Side chains at the interface of a minibinder and a Nudix hydrolase domain-containing protein

The surface this binder covers is made mostly of strands and the loops beside them, with a little helix at its margin. It belongs to the target, a Nudix hydrolase domain-containing protein, and the binder is a minibinder of 63 residues. Every structure and binding outcome here is a computed prediction, with no affinity measurement behind it.

Target sequence: MSGGREYPDRPWVGIGVVAFSGERVMLVQRGKPPRLGQWSLPGGAQHLGERAEAAARRELLEEAGIEVGPLELAAVVDAVVRDDEGRVRFHYTIVDYCGRHAAGEARPGDDVSAVAWASPEELPAFDLTPDVLRVISLARAHL

Starting binder sequence: NVTEAEVEKAVRKILRRMKARGIVINAYGVYKKVIKELGLRGLTEEDKARLYKMTKKIYKRLN

Here is the predicted structure of the unmutated complex.
Amino acid sequence: MSGGREYPDRPWVGIGVVAFSGERVMLVQRGKPPRLGQWSLPGGAQHLGERAEAAARRELLEEAGIEVGPLELAAVVDAVVRDDEGRVRFHYTIVDYCGRHAAGEARPGDDVSAVAWASPEELPAFDLTPDVLRVISLARAHL
Amino acid sequence: NVTEAEVEKAVRKILRRMKARGIVINAYGVYKKVIKELGLRGLTEEDKARLYKMTKKIYKRLN
């Protein structure tokens, strides 16, 4: 029975956070394979028994060293990757929250090599996926 | 055989570039960029450990 992330027997739940400081968004850079060096939103897999908002705060603190105030739901994203034969190789349902920076100075965590407060003008330089860009755009409606 | 002077020159360049972009990077992230900056290949596990330790020492002194 496969319980792993590749070729799963059910979707995994991912949690992401759009943390704002003014117009700037918190981005983290992967410090480990796969996708070493890729920039994205702070986030990760929800733990069994963990509330979704608790996962959001935990991942943000672990990866970027910051805390946010009240959270709002920004988006739910279907992340489905199929192989060449059409089989579902990865399936995450990602719940993305947003909130405003409230405490802590940004610093990279153990699985993160770098962090940045990125302005809208700087975002293209981070090579973010279309889904991440869309989530950031949706999150701005809550400002 | 990479010298400490070569590593320090690379670290200074990397940290300057990161600061100019507003990016906060840790010692491990700098170490990975040093490997790329200096074009290092085929490092043994011993070479990697030595390079990381050297990079971290320089990083802490400069940052």
């Amino acid at each position: 029975m496969s319980g792993g992330r590749e070729y799963p027997d059910r979707p995994w739940v991912g949690i992401g956070v759009v943390a704002f400081s003014g117009e700037r968004v918190m981005l983290v850079q992967r410090g480990k394979p796969p996708r070493l060096g890729q920039w994205s939103l702070p986030g990760g897999a929800q733990h069994l028994g963990e509330r979704a908002e608790a996962a959001a705060r935990r991942e943000l603190l672990e990866e970027a060293g910051i805390e946010v105030g009240p959270l709002e739901l920004a988006a739910v994203v279907d992340a489905v990757v199929r192989d060449d034969e059409g089989r579902v190789r990865f399936h995450y349902t990602i719940v993305d929250y947003c909130g405003r920076h409230a405490a802590g100075e940004a610093r990279p965590g153990d699985d993160v090599s770098a962090v940045a407060w990125a302005s809208p003008e700087e975002l293209p330089a981070f090579d973010l996926t279309p889904d991440v860009l869309r989530v950031i755009s949706l999150a701005r409606a809550h400002l | 055989n990479v010298t400490e002077a070569e590593v320090e020159k690379a670290v200074r360049k990397i940290l300057r570039r990161m600061k100019a972009r507003g990016i906060v990077i840790n010692a491990y992230g700098v170490y990975k960029k040093v490997i790329k900056e200096l074009g290092l290949r085929g490092l043994t596990e011993e070479d990697k450990a030595r390079l990381y330790k050297m990079t971290k020492k320089i990083y802490k002194r400069l940052n």

In the starting model, a binder loop lies along the target strand running from S113 to A116. Binder I23 rests against target W39, and binder I25 against target A114. Binder V24 touches target P108 and V115 and shares a backbone hydrogen bond with V115. Binder N26 meets target P108 and S113, pairs backbone to backbone with S113, and also hydrogen bonds to the backbone of target V112.

Each step makes one or more swaps in the binder and compares the result with the template, meaning the best design so far. The starting binder is the first template.

Step 1. If I23->R + N26->G were made, would you call the result a stronger or weaker binder?

Prediction: Much weaker. In the template, these loop residues touch target W39, P108, V112 and S113, whereas the variant cannot be placed on the target with confidence. Arginine brings charge to a nonpolar contact, and glycine removes a side chain and loosens the backbone. Either could be responsible.

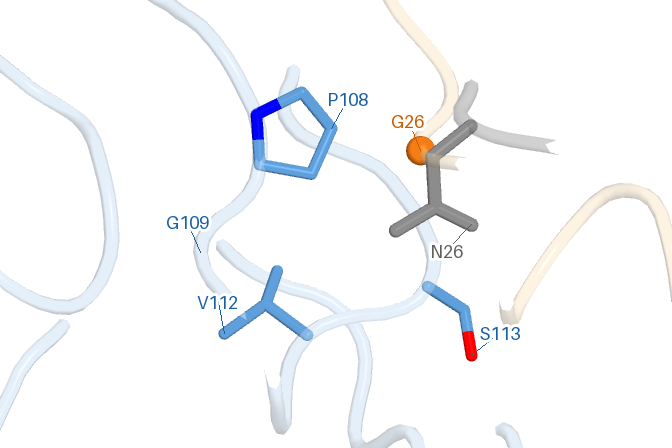
N26->G beside target P108, V112 and S113, with the old side chain in gray, the new residue in orange and target residues in blue. Dashes in these pictures mark polar contacts in a single prediction; the discussion ignores those that don't recur across predictions.

Step 2. I23->Y: keep or toss, binding-wise?

Prediction: Toss; binding worsens sharply. Isoleucine sits against target W39, and with tyrosine there is no reliable bound arrangement. Aromatic rings often pair well, but this spot probably suits a compact aliphatic group better than a long ring with a polar tip.

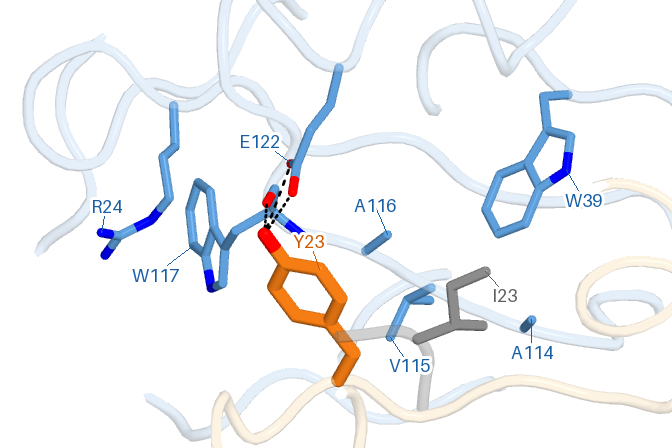
I23->Y with target W39 and the stretch from A114 to W117.

Step 3. What's the verdict on V24->W?

Prediction: Unfavourable, with far weaker binding. Valine fits against target P108 and V115 while its backbone bonds to V115. The tryptophan variant has no dependable placement, perhaps because so large a ring holds the two backbones apart.

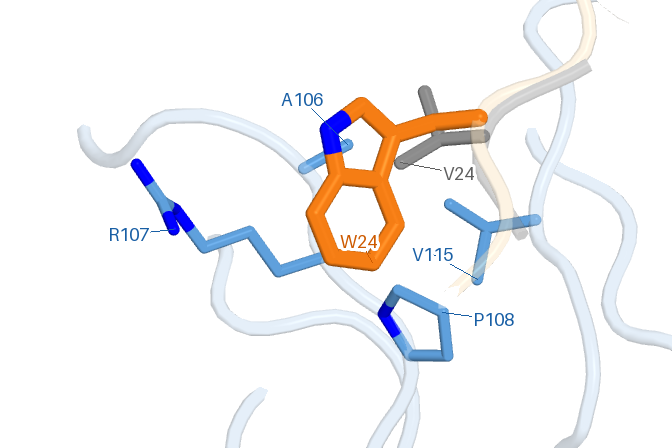
V24->W among target A106, R107, P108 and V115.

Step 4. Is binding lost with R21->L + N26->L?

Prediction: Yes, binding declines steeply. Binder R21, in the first helix, only grazes target A125, while binder N26 bonds to target V112 and S113. The variant's contacts are uncertain. Leucine is close to asparagine in size but lacks its polar amide, making position 26 the likelier cause, although the swaps are not separated.

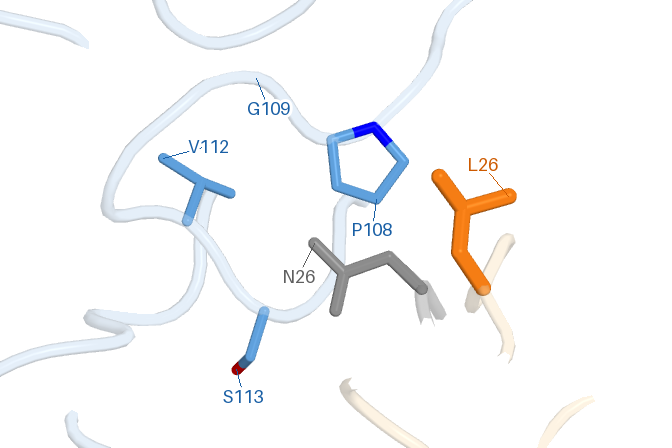
N26->L near target P108, G109, V112 and S113.

Step 5. Would R21->E + N26->R give a stronger or weaker binder?

Prediction: Weaker. Glutamate reverses the charge beside target A125, and arginine puts a long, charged chain where asparagine meets target P108, V112 and S113. No convincing complex emerges. Arginine may be too long to reproduce the close polar fit, but the charge reversal could also contribute.

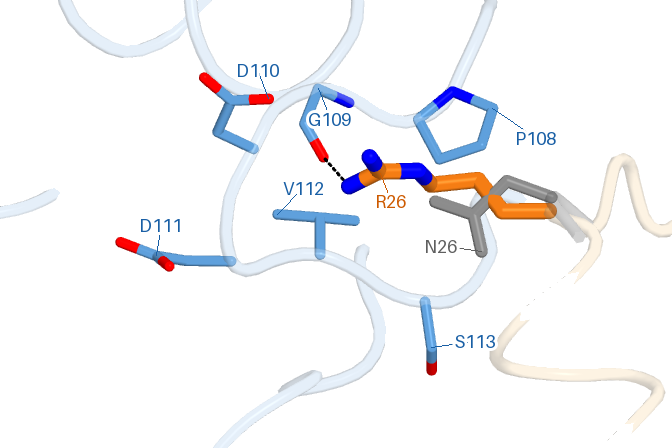
N26->R alongside the target segment from P108 to S113.

Step 6. G22->L + I23->V: keep or toss?

Prediction: Toss; binding worsens. In the template's loop, G22 brushes target V115 and A116, and I23 leans on target W39. Where the variant sits is unclear. Leucine may restrict a turn that glycine allows, or the shorter valine may reach W39 less well.

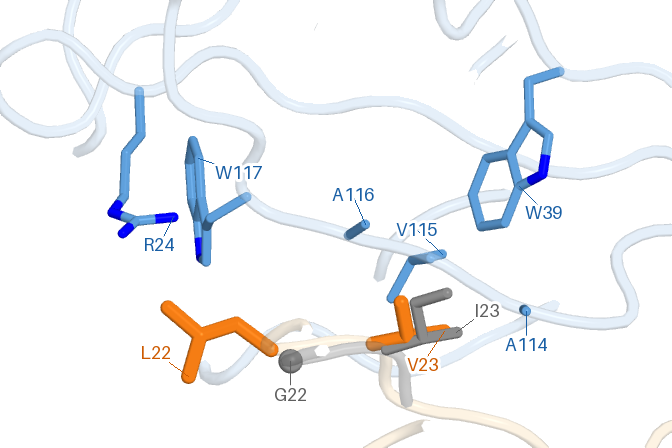
G22->L + I23->V with target W39, V115 and A116.

Step 7. What's the verdict on N26->H?

Prediction: Strongly unfavourable, with much weaker binding. This swap alone takes the binder from a defined fit against target P108, V112 and S113 to no trustworthy placement. Histidine can form hydrogen bonds too, so the site appears to depend on asparagine's size and geometry as well as its polarity.

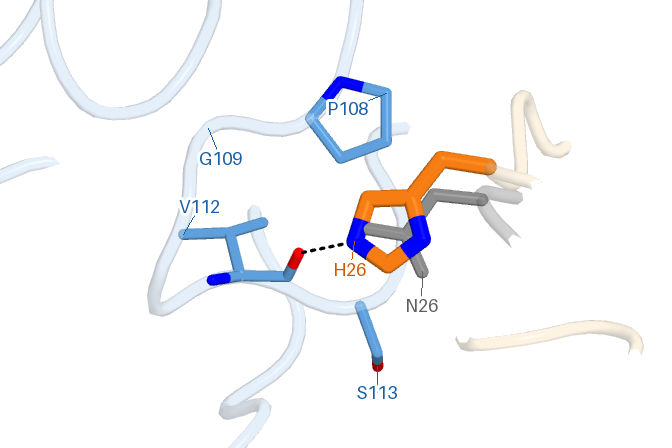
N26->H next to target P108, V112 and S113.

Step 8. Is binding lost with N26->G + N63->Q?

Prediction: Yes, binding declines. Binder N63, at the chain's end, has no lasting target contact, so suspicion falls on removing the side chain beside target P108 and S113. The new contacts cannot be read reliably. The drop is smaller than in step 1, which shares N26->G, suggesting that I23->R adds harm there.

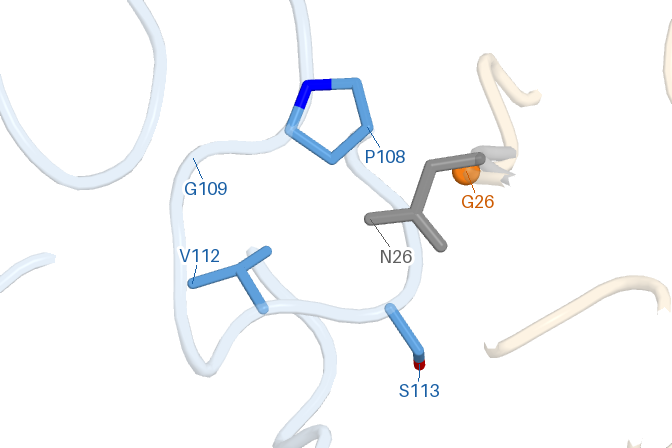
N26->G with target P108, G109, V112 and S113.

Step 9. If R21->Q + K32->E were made, would the binder be stronger or weaker?

Prediction: Neither; comparable to before. Binder position 21 gives up its faint touch on target A125, while position 32, in the second helix, goes from skimming target L36 to resting against it. A charged group may gain little beside leucine, or the two swaps may offset each other. The template stays as it is.

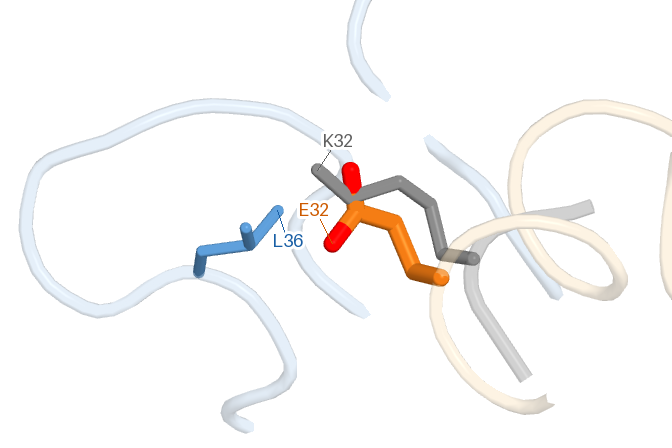
K32->E beside target L36.

Step 10. N26->V: keep or toss, binding-wise?

Prediction: Toss; binding weakens. Asparagine's hydrogen bonds to target V112 and S113 give way to an uncertain placement. Valine has no polar side-chain atoms and branches close to the backbone, and either feature could disturb the fit.

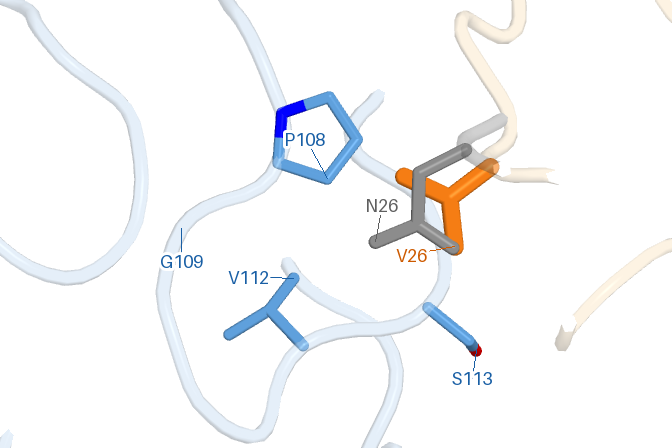
N26->V near target P108, V112 and S113.

Step 11. What's the verdict on R41->K?

Prediction: Neutral. Binding is essentially unchanged. Neither residue in this binder loop stays in contact with the target, and both carry a positive charge, so the interface probably sees little difference. The template retains R41.

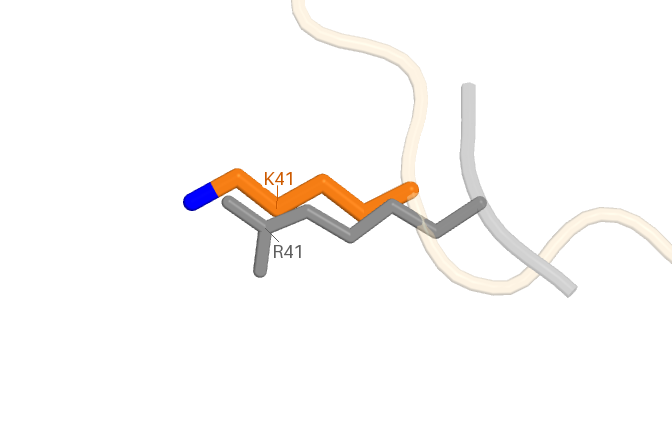
R41->K, with no target residue close enough to be drawn.

Step 12. Is binding lost with I25->F?

Prediction: Yes, binding falls. Isoleucine lies against A114 on the target strand, and the phenylalanine variant finds no clear position. Both side chains are hydrophobic, which points to shape: a broad, rigid ring may not fit between the binder loop and the strand.

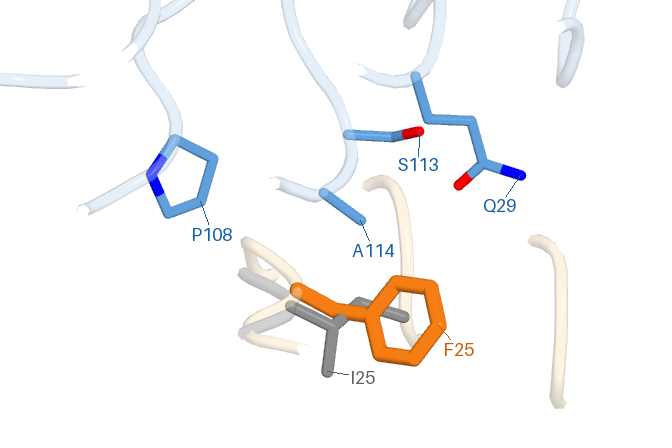
I25->F among target Q29, P108, S113 and A114.

Step 13. Would you call the binder with I23->M + V24->M stronger or weaker?

Prediction: Far weaker. The original pair covers target W39, P108 and V115, while the variant yields no credible complex. Methionine is also nonpolar, but it lacks the branching near the backbone that favours an extended chain. The loop may lose its shape, though neither swap can be blamed individually.

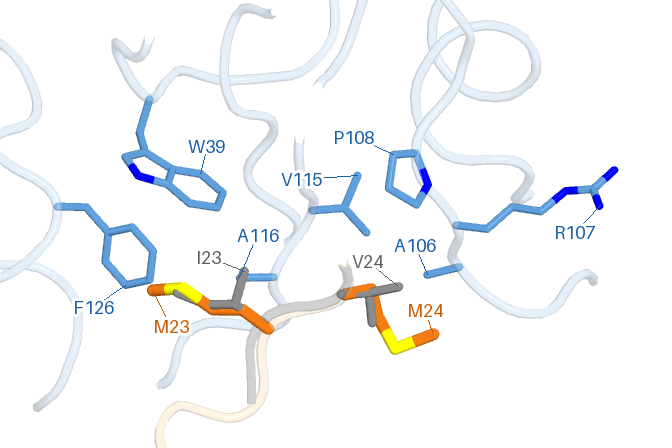
I23->M + V24->M with target W39, P108 and V115.

Step 14. K32->M: keep or toss?

Prediction: Keep; binding improves. Lysine in the binder's second helix scarcely reaches target L36, whereas methionine settles against it. Glutamate also makes this contact in step 9, alongside another swap and without a net gain, so the benefit probably comes from giving leucine an uncharged, hydrophobic partner. M32 enters the template.

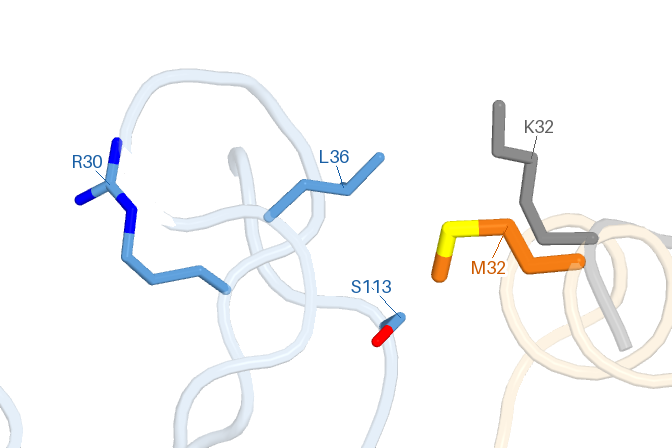
K32->M with target R30, L36 and S113.

Step 15. What's the verdict on V24->I + Y59->F?

Prediction: Neutral, with binding about the same. Isoleucine keeps valine's contact with target P108 and its backbone bond to V115, and adds packing against target A106 and V115. Binder position 59, in the third helix, has no sustained contact either way. Position 24 seems to accept a slightly larger branched residue, but the added contacts bring no evident gain. Neither swap is carried forward.

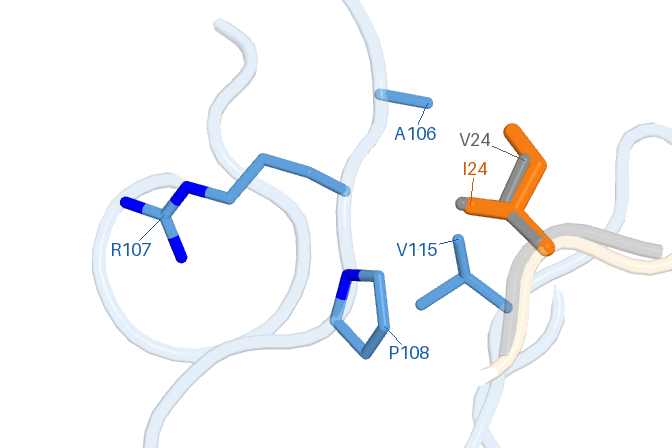
V24->I among target A106, R107, P108 and V115.

Step 16. Is binding lost with N63->Q?

Prediction: No, it's preserved at about the same level. The binder's terminal residue makes no consistent target contact in either form. This supports the inference that N26->G causes the decline in step 8. The template keeps N63.

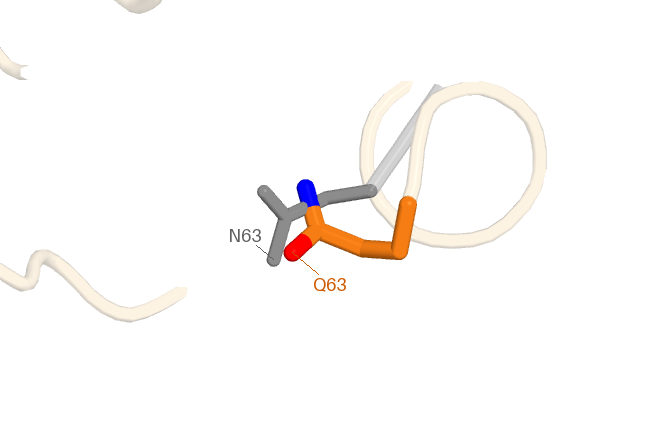
N63->Q, with no target residue near enough to show.

Step 17. If Y28->F + K33->M were made, would you expect a stronger or weaker binder?

Prediction: Stronger. Both positions lie in the binder's second helix. The ring at 28 rests on target G31 with or without its hydroxyl, and position 33 loses a glancing contact with target Q29. A less polar helix surface may help, but the contacts do not explain the gain or show which swap supplies it. Both join the template.

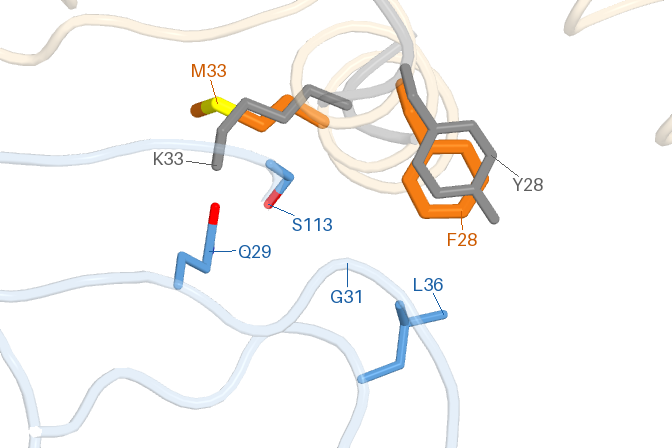
Y28->F + K33->M with target Q29, G31, L36 and S113.

Step 18. I23->M + I25->W: keep or toss, binding-wise?

Prediction: Toss; binding worsens greatly. The two loop isoleucines meet target W39 and A114, and replacing them leaves the bound arrangement unresolved. Tryptophan may crowd the strand, as suspected for phenylalanine in step 12, and methionine at 23 may add to the cost.

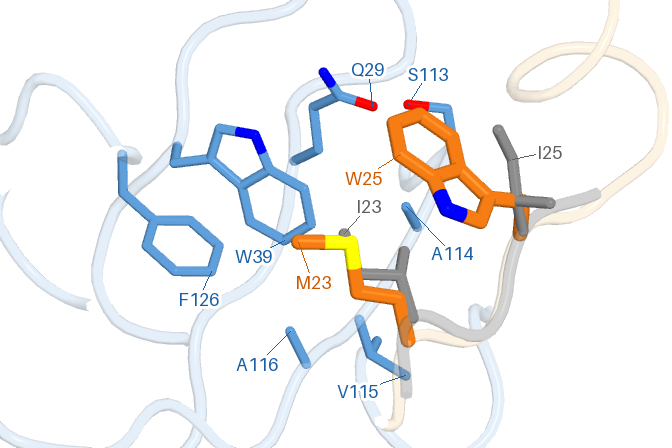
I23->M + I25->W with target Q29, W39 and the strand from S113 to A116.

Step 19. What's the verdict on A20->R + M33->E?

Prediction: Favourable, with improved binding. Binder position 20, in the first helix, has no persistent target contact before or after. Glutamate at 33 lightly touches target Q29, which methionine does not reliably reach. A polar partner may suit that glutamine, but so faint a contact explains little, and the credit cannot be divided. Both swaps go into the template.

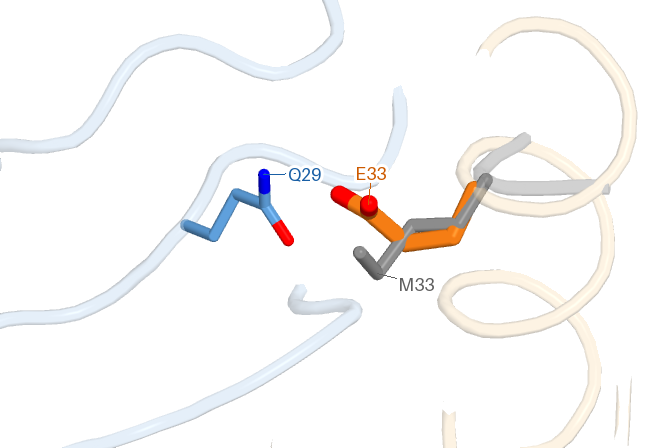
M33->E beside target Q29.

The best design overall is the template after step 19. Relative to the start it carries A20->R + Y28->F + K32->M + K33->E. It is predicted to bind far better than the starting binder, and its interface is modelled with confidence.

Final binder sequence: NVTEAEVEKAVRKILRRMKRRGIVINAFGVYMEVIKELGLRGLTEEDKARLYKMTKKIYKRLN

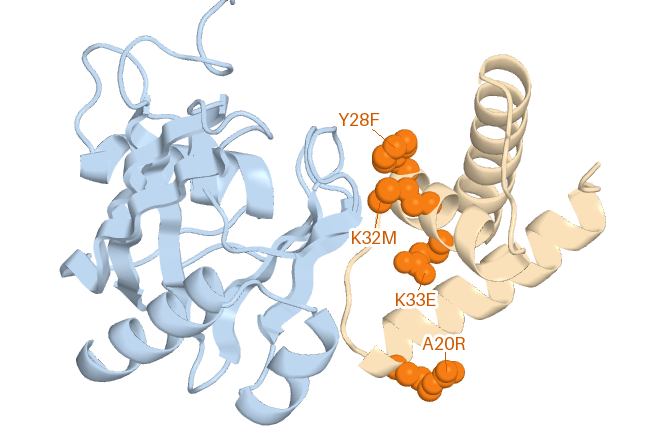
The whole final complex, with the target in pale blue, the binder in pale orange and the side chains that differ from the start as orange spheres.

The predictions favour a binder whose loop, from 23 to 26, pairs its backbone with target S113 and V115. They prefer isoleucine at 23 against target W39, valine or isoleucine at 24 against target P108 and V115, and isoleucine at 25 against target A114. At 26 they prefer asparagine, which lies against target P108 and hydrogen bonds to the backbone of V112. Every variant tried that replaces I23, I25 or N26 is predicted to bind less well.

The binder's second helix supplies the rest of the modelled interface, with F28 on target G31 and L36, and M32 on target L36 and G37. Nonpolar side chains are favoured on this face, with the clearest evidence for methionine at 32. Binder R20 and E33 are supported only as a pair, and conservative swaps away from the interface make little predicted difference. What the predictions advise avoiding lies in the loop: aromatic bulk at 23 to 25, trading its branched side chains for long, flexible ones, and giving up the small polar amide at 26.